The flagellar protein FlgN from Oscillospiraceae posed a problem of mixed chemistry. Its helical site placed leucines and a phenylalanine among charged and amide side chains, so a nanobody had to cover hydrocarbon without stranding polar groups away from water.

Target sequence: MDIRILEELLLKERLLYVKLSEFEDLTRQLGEALDRRDEISVQMLLNMRGEPANQLQEADGQLRRRLLELPEEDAIRARELLEGGEQQGPEEAALCAQVKQNQRLLRRCREMDKHISVRMGGNKSFYKKYR

Starting nanobody: QVQLVESGGGVVQPGRSLRLSCAASGFIFLFSAMGWYRQAPGKQRELVARISYNGGSTNYADSVKGRFTISRDNSKNTMYLQMNSLKPEDTAVYYCAAEPPFLYGKYRRHWGQGTQVTVSS

Predicted structure:
């Protein structure tokens, strides 16, 4: 695979890291607003999470479209790397590391979002057991 | 864990309308494309409608185009299917599906339990 393609993918994954970090920070603030029962801030922070989430999905969509432009062999390899596959040489190392870092950050975001949803009654099982 | 809970199914006469809802939890709804699938007895599950994460792109099966409308409300972690001009051939179990981005590791689809829609005289 052309090293310029690997560098292009790496730049997109670094952008995803920035947007995931923004989402994590807003989700942390949302948890704090819930702890103090600040319903105005809760609603505001829920809305604010939309922008980094949209930017993350736009970047992911750009990656998917980019793969359609690649030769079939390169598209298959790129998909493997973006899904968290192991490097096959030193030229892939930076991208592999960034993808794995993003996946760890996403797992943190998902765990925080899960706890938010339970506290807000998004999963009705927490509050519905008393009905 | 991922939960997709469908509601709004039922028994209706041909020509009537139903609105299905899918309440999502256990994943970041804002990061996932969403879809409705259906399965009639003895048939394979088929795509009915798909919607992108921001609602900006939708796609419909030819058999439902112009009659069904998919939508999502990201502030409520909920997806909808408005089904108008229902026909007996629309009778099926309808499933909500979530399609996360590359960041969720191996790409895979998550399914709800399904809701029955029956269109009969």
């Amino acid at each position: 695979m052309d090293i310029r393609i690997l560098e292009e993918l790496l730049l997109k994954e670094r952008l995803l890291y920035v947007k995931l970090s923004e989402f994590e920070d807003l989700t942390r603030q949302l948890g704090e607003a819930l702890d103090r029962r600040d319903e105005i801030s809760v609603q505001m922070l829920l809305n604010m999470r939309g922008e980094p989430a949209n930017q993350l999905q736009e970047a992911d969509g750009q990656l998917r479209r980019r793969l359609l432009e690649l030769p079939e062999e390169d598209a298959i390899r790129a998909r493997e790397l973006l899904e968290g596959g192991e490097q096959q040489g030193p030229e892939e190392a930076a991208l592999c590391a960034q993808v794995k870092q993003n996946q760890r950050l996403l797992r943190r975001c998902r765990e925080m979002d899960k706890h938010i949803s339970v506290r807000m009654g998004g999963n009705k099982s927490f509050y519905k057991k008393y009905r | 864990q991922v939960q997709l809970v469908e509601s709004g199914g039922g028994v209706v006469q041909p020509g009537r309308s139903l609105r299905l809802s899918c309440a999502a939890s256990g994943f970041i709804f804002l990061f996932s494309a969403m879809g409705w699938y259906r399965q009639a007895p003895g048939k394979q599950r088929e795509l009915v409608a798909r919607i992108s994460y921001n609602g900006g792109s939708t796609n419909y099966a030819d058999s439902v185009k112009g009659r069904f409308t998919i939508s999502r409300d990201n502030s409520k972690n909920t997806m909808y299917l408005q089904m108008n001009s229902l026909k007996p051939e629309d009778t099926a179990v309808y499933y909500c599906a979530a399609e996360p981005p590359f960041l969720y590791g191996k790409y895979r689809r998550h399914w709800g339990q399904g809701t029955q829609v029956t269109v009969s005289s």

All structures and binding outcomes were computed predictions, and none was measured. Numbering runs sequentially along each chain, not by an antibody scheme, and residues belong to the binder unless marked as the target's.

## Round 1: Phe31Trp

Phe31Trp was predicted to bind more loosely than the incumbent, the starting design. In CDR1, Phe31 lay against target Leu20, Phe23, Ala53, Leu56 and Leu106. Tryptophan kept these, reached target Cys109 and made a backbone hydrogen bond to target Gln57. The contacts did not explain the decline, though the larger ring may have fitted awkwardly.

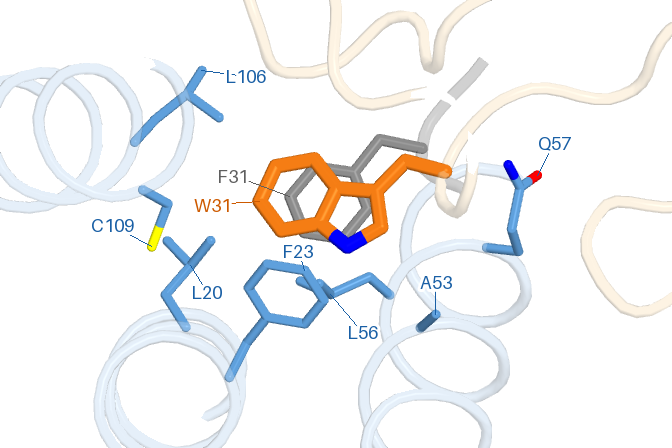
Phe31Trp, with the old side chain gray, the new one orange and target residues, including Leu20, Phe23 and Cys109, blue. Each close-up shows one of several predicted models, with close polar atoms joined by dashes; a bond that most other predictions lack is treated as absent in the text.

## Round 2: Tyr53Phe

Tyr53Phe was introduced, and modelled binding was about unchanged. The CDR2 tyrosine rested on target Gln57, and phenylalanine touched both target Asn54 and Gln57. The hydroxyl appeared dispensable, but the mutation was not kept.

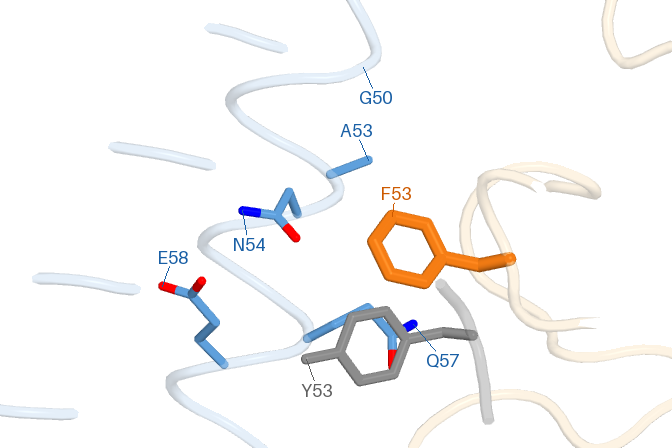
Tyr53Phe beside target Asn54 and Gln57.

## Round 3: Tyr104Asp + Gly105Tyr + Lys106Tyr

With Tyr104Asp + Gly105Tyr + Lys106Tyr, the nanobody was expected to bind far less avidly than the incumbent. In CDR3, Tyr104 had covered target Leu106, while Gly105 and Lys106 only grazed target Glu83. The variant could not be placed reliably. A carboxylate facing leucine was a plausible cause, as was losing a flexible glycine.

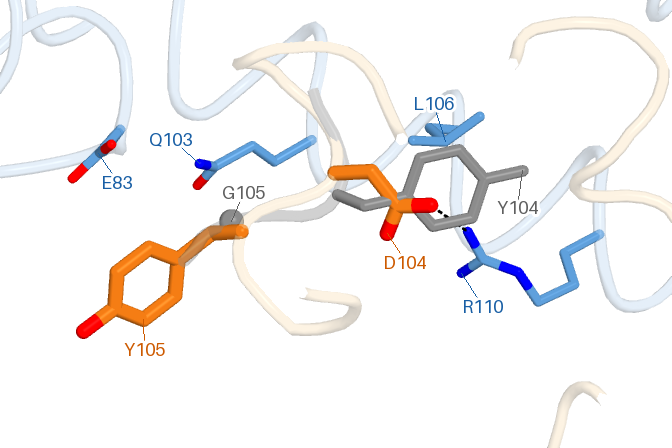
Tyr104Asp and Gly105Tyr near target Glu83, Gln103 and Leu106.

## Round 4: Leu30Asn

Leu30Asn was logged with looser predicted binding than the incumbent. Leu30 in CDR1 leaned on target Arg49 and Ala53, which asparagine merely brushed. Arginine has a hydrocarbon stem, and that probably suited leucine better than a polar amide.

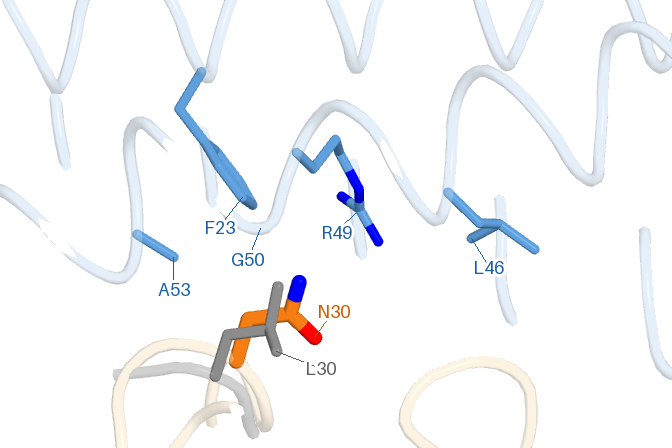
Leu30Asn beside target Arg49 and Ala53.

## Round 5: Phe31Leu + Tyr53Arg + Gly105Asp

Phe31Leu + Tyr53Arg + Gly105Asp brought no clear change in computed binding, and the incumbent stayed. Leu31 gave up target Leu20 and Leu106, Phe102 lost target Leu82, and Asp105 found no lasting partner. Arg53 hydrogen-bonded to target Gln57 and to the backbone of target Gly50 and Ala53. Polar gains may have offset lost packing.

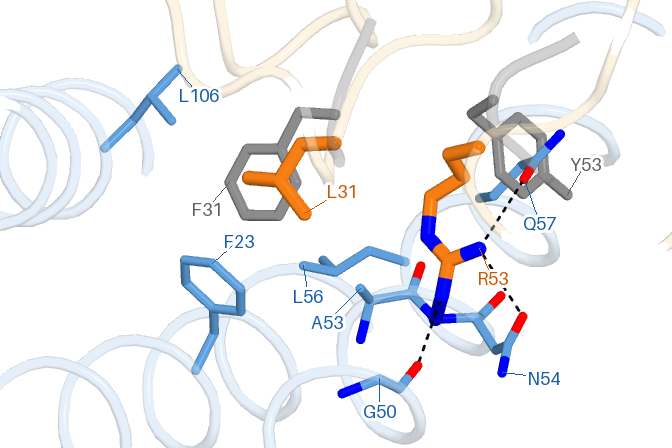
Tyr53Arg and Phe31Leu among target Phe23, Gly50, Ala53 and Gln57.

## Round 6: Phe31Tyr + Tyr53Met + Tyr107Lys

The Phe31Tyr + Tyr53Met + Tyr107Lys variant was expected to bind less avidly than the incumbent. Tyr31 lost target Leu20, Met53 lay on target Ala53 and Gln57, and Lys107 held no steady contact. The nanobody shifted, pulling Ile28 off target Phe23, Cys109 and Arg110. New contacts from Phe27 and Phe102 apparently did not compensate, and no single mutation could be blamed.

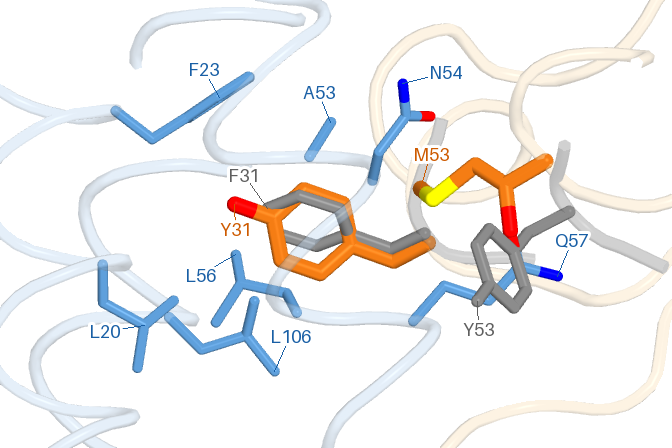
Phe31Tyr and Tyr53Met near target Leu20, Phe23 and Gln57.

## Round 7: Leu30Phe

For Leu30Phe, the prediction was looser binding than the incumbent. Leucine's fit against target Arg49 and Ala53 gave way to an uncertain placement. Together with the asparagine result, this suggested a preference for a nonpolar side chain of moderate size.

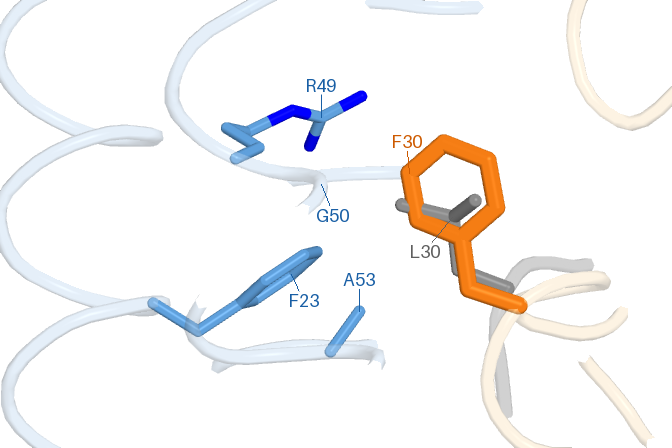
Leu30Phe near target Phe23, Arg49 and Ala53.

## Round 8: Phe31Arg

Phe31Arg was made, and modelled binding declined steeply. No dependable complex emerged. The ring had occupied a hydrophobic patch around target Leu20, Phe23 and Leu56, where burying a charge was probably costly.

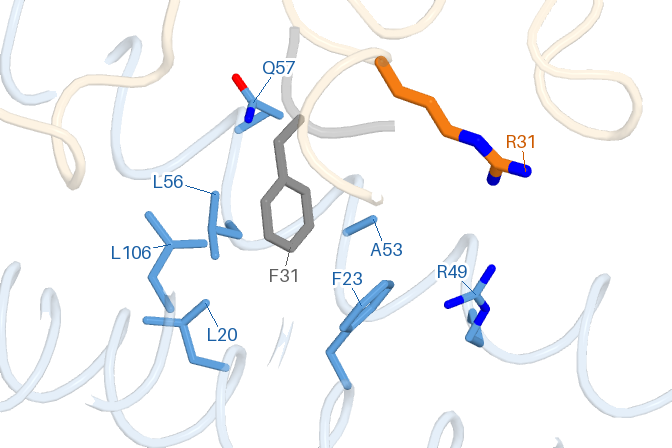
Phe31Arg laid onto the earlier design's pose, among target Leu20, Phe23 and Leu56.

## Round 9: Tyr53His

With Tyr53His, the nanobody was expected to bind far more avidly, and it became the incumbent. Where tyrosine had rested only on target Gln57, histidine also met target Ala53 and Asn54 and hydrogen-bonded to the latter. Phenylalanine had reached that asparagine without benefit, so the compact ring and its hydrogen bond were the likely advantage.

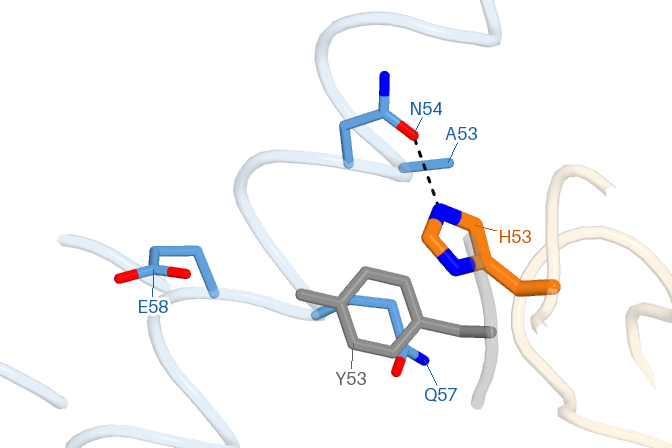
Tyr53His beside target Ala53, Asn54 and Gln57.

## Round 10: Leu103Phe

Leu103Phe was predicted to bind more tightly than the incumbent and was carried forward. In the His53 design, Leu103 of CDR3 lay only against target Leu16. Phenylalanine extended to target Leu56, Asp60 and Leu106, with a backbone hydrogen bond to that aspartate. Although Phe31 lost target Leu106, the larger side chain seemed to fill this surface better.

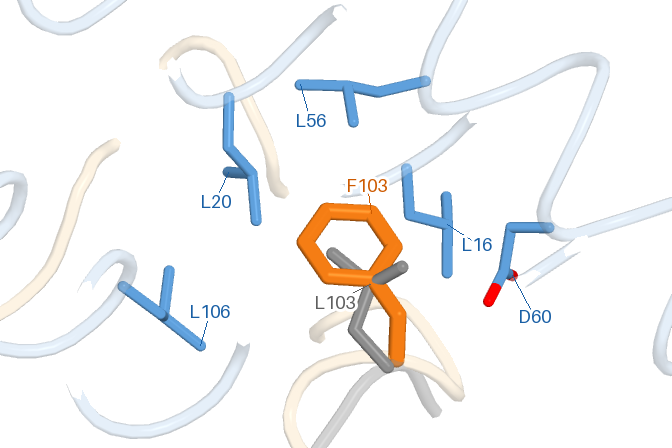
Leu103Phe among target Leu16, Leu56, Asp60 and Leu106.

## Round 11: Pro101His + Phe102Ile + Phe103Tyr

Pro101His + Phe102Ile + Phe103Tyr produced a decline in computed binding. His101 stayed on target Asp60, as proline had. Ile102 kept target Leu63 and Arg64 but lost target Leu67, Arg79 and Leu82, while Tyr103 lost target Leu106. The shorter reach at position 102 was a reasonable suspect, though it was not tested alone.

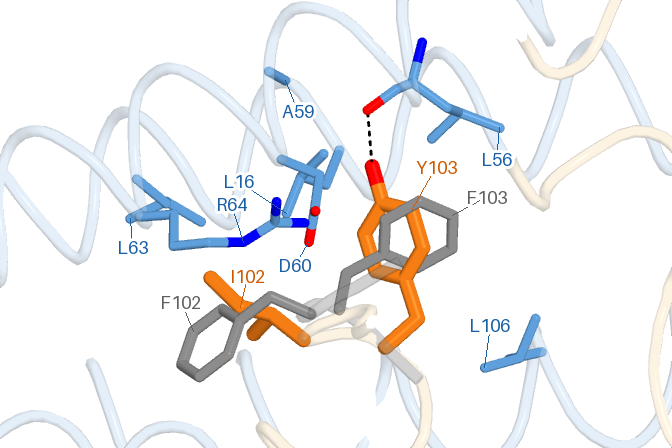
Phe103Tyr and Phe102Ile near target Leu16, Asp60, Leu63 and Arg64.

## Round 12: Pro100Gly

The Pro100Gly variant was expected to bind less avidly than the incumbent. Pro100 had no stable target partner. Glycine skimmed target Arg64, and Lys106 came away from target Glu83. Proline may have helped hold CDR3 in shape in this background.

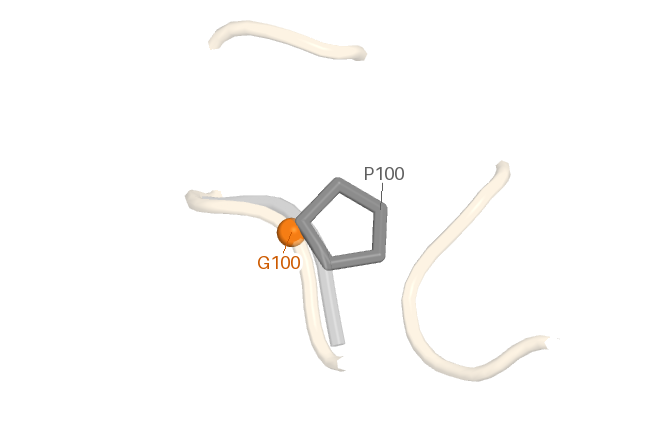
Pro100Gly, with no target residue close enough to draw.

## Round 13: Ser32Tyr + Gly56Ala + Pro100Gly

Ser32Tyr + Gly56Ala + Pro100Gly was logged with tighter predicted binding, and all three entered the incumbent. Tyr32 in CDR1, like serine, only grazed target Gln57, while Ala56 in CDR2 and Gly100 made no persistent contact. Elsewhere, Tyr104 gained a hydrogen bond to target Arg110. Since Pro100Gly alone had been unfavorable, the benefit presumably required one or both companions, perhaps through loop shape.

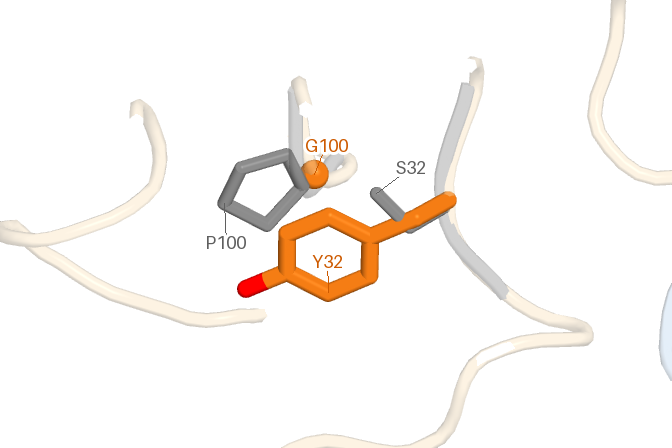
Ser32Tyr and Pro100Gly, with no target residue near enough to show.

## Round 14: Ile28Arg + Tyr32Arg + Tyr104Phe

Ile28Arg + Tyr32Arg + Tyr104Phe was introduced, and modelled binding fell far below the incumbent's. No trustworthy placement remained. Ile28 in CDR1 had nestled against target Phe23, Cys109, Arg110 and Asp113, whereas Tyr32 had been peripheral. Arg28 could have brought like charges together, and Phe104 lacked tyrosine's hydrogen-bonding hydroxyl, but the effects could not be separated.

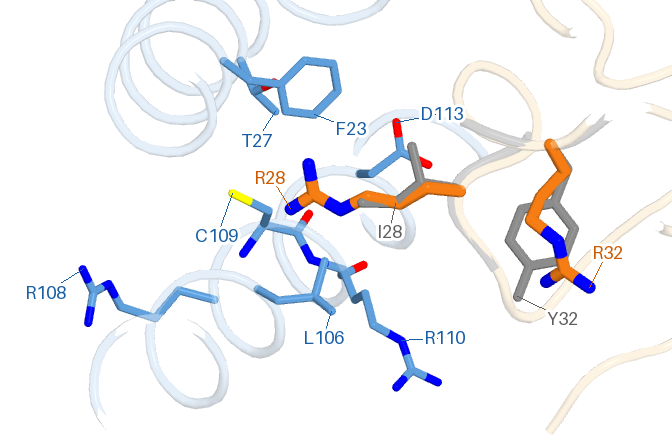
Ile28Arg and Tyr32Arg laid onto the earlier design's pose, with target Phe23, Cys109, Arg110 and Asp113.

## Round 15: Phe31Ile

With Phe31Ile, the nanobody was expected to bind less avidly than the incumbent. Isoleucine retained target Ala53 and the backbone hydrogen bond to target Gln57, but lost target Leu20, Phe23 and Leu56. Leu30 and Phe103 took up some of that surface, while Tyr104 lost its hydrogen bond to target Arg110. The short, branched side chain apparently could not span the patch.

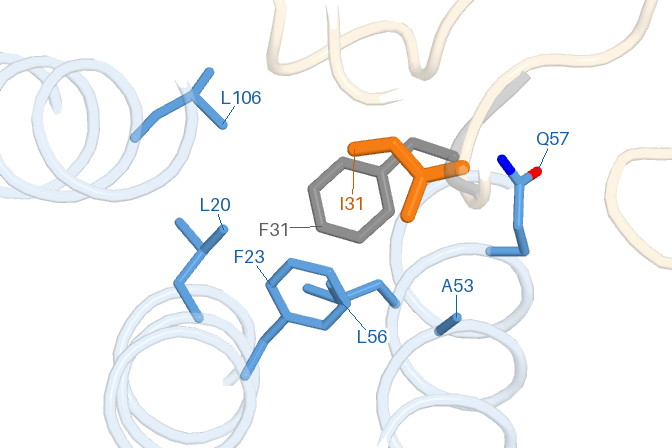
Phe31Ile among target Leu20, Phe23, Ala53 and Leu56.

## The resulting design

The best design carried Ser32Tyr + Tyr53His + Gly56Ala + Pro100Gly + Leu103Phe and was predicted to bind far better than the start, with a confidently modelled interface.

Final nanobody: QVQLVESGGGVVQPGRSLRLSCAASGFIFLFYAMGWYRQAPGKQRELVARISHNGASTNYADSVKGRFTISRDNSKNTMYLQMNSLKPEDTAVYYCAAEGPFFYGKYRRHWGQGTQVTVSS

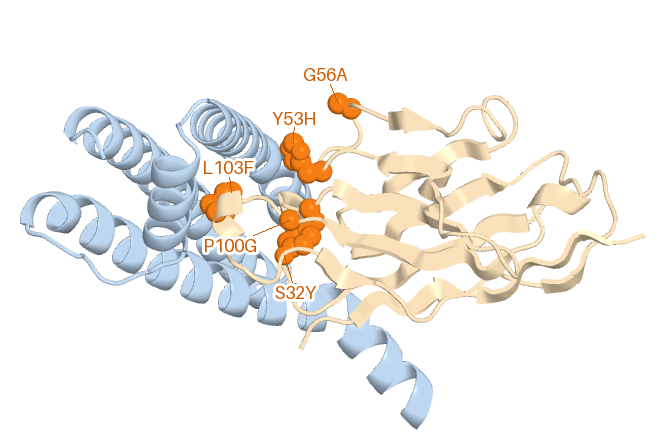
The whole final complex, with the target pale blue, the binder pale orange and side chains that differ from the start as orange spheres.

The predictions favored a hydrophobic core built from CDR1 and CDR3. Aliphatic Ile28 and Leu30 accompanied Phe31, which covered target Leu20, Phe23 and Leu56. Phe102 reached target Leu63, Leu67 and Leu82, and Phe103 lay on target Leu16 and Leu56, both making backbone hydrogen bonds to target Asp60.

Around that core, they favored well-placed polar groups, above all His53 against target Asn54. Further hydrogen bonds joined Tyr104 to target Arg110, the binder's own Asn54 to target Asn54, and framework Asn77 to target Ser117.

They disfavored arginine, tryptophan or isoleucine at position 31 and an amide or aromatic ring at position 30. Charges at positions 28 and 104 and a smaller residue at position 102 also looked best avoided, although that evidence came only from combined mutations.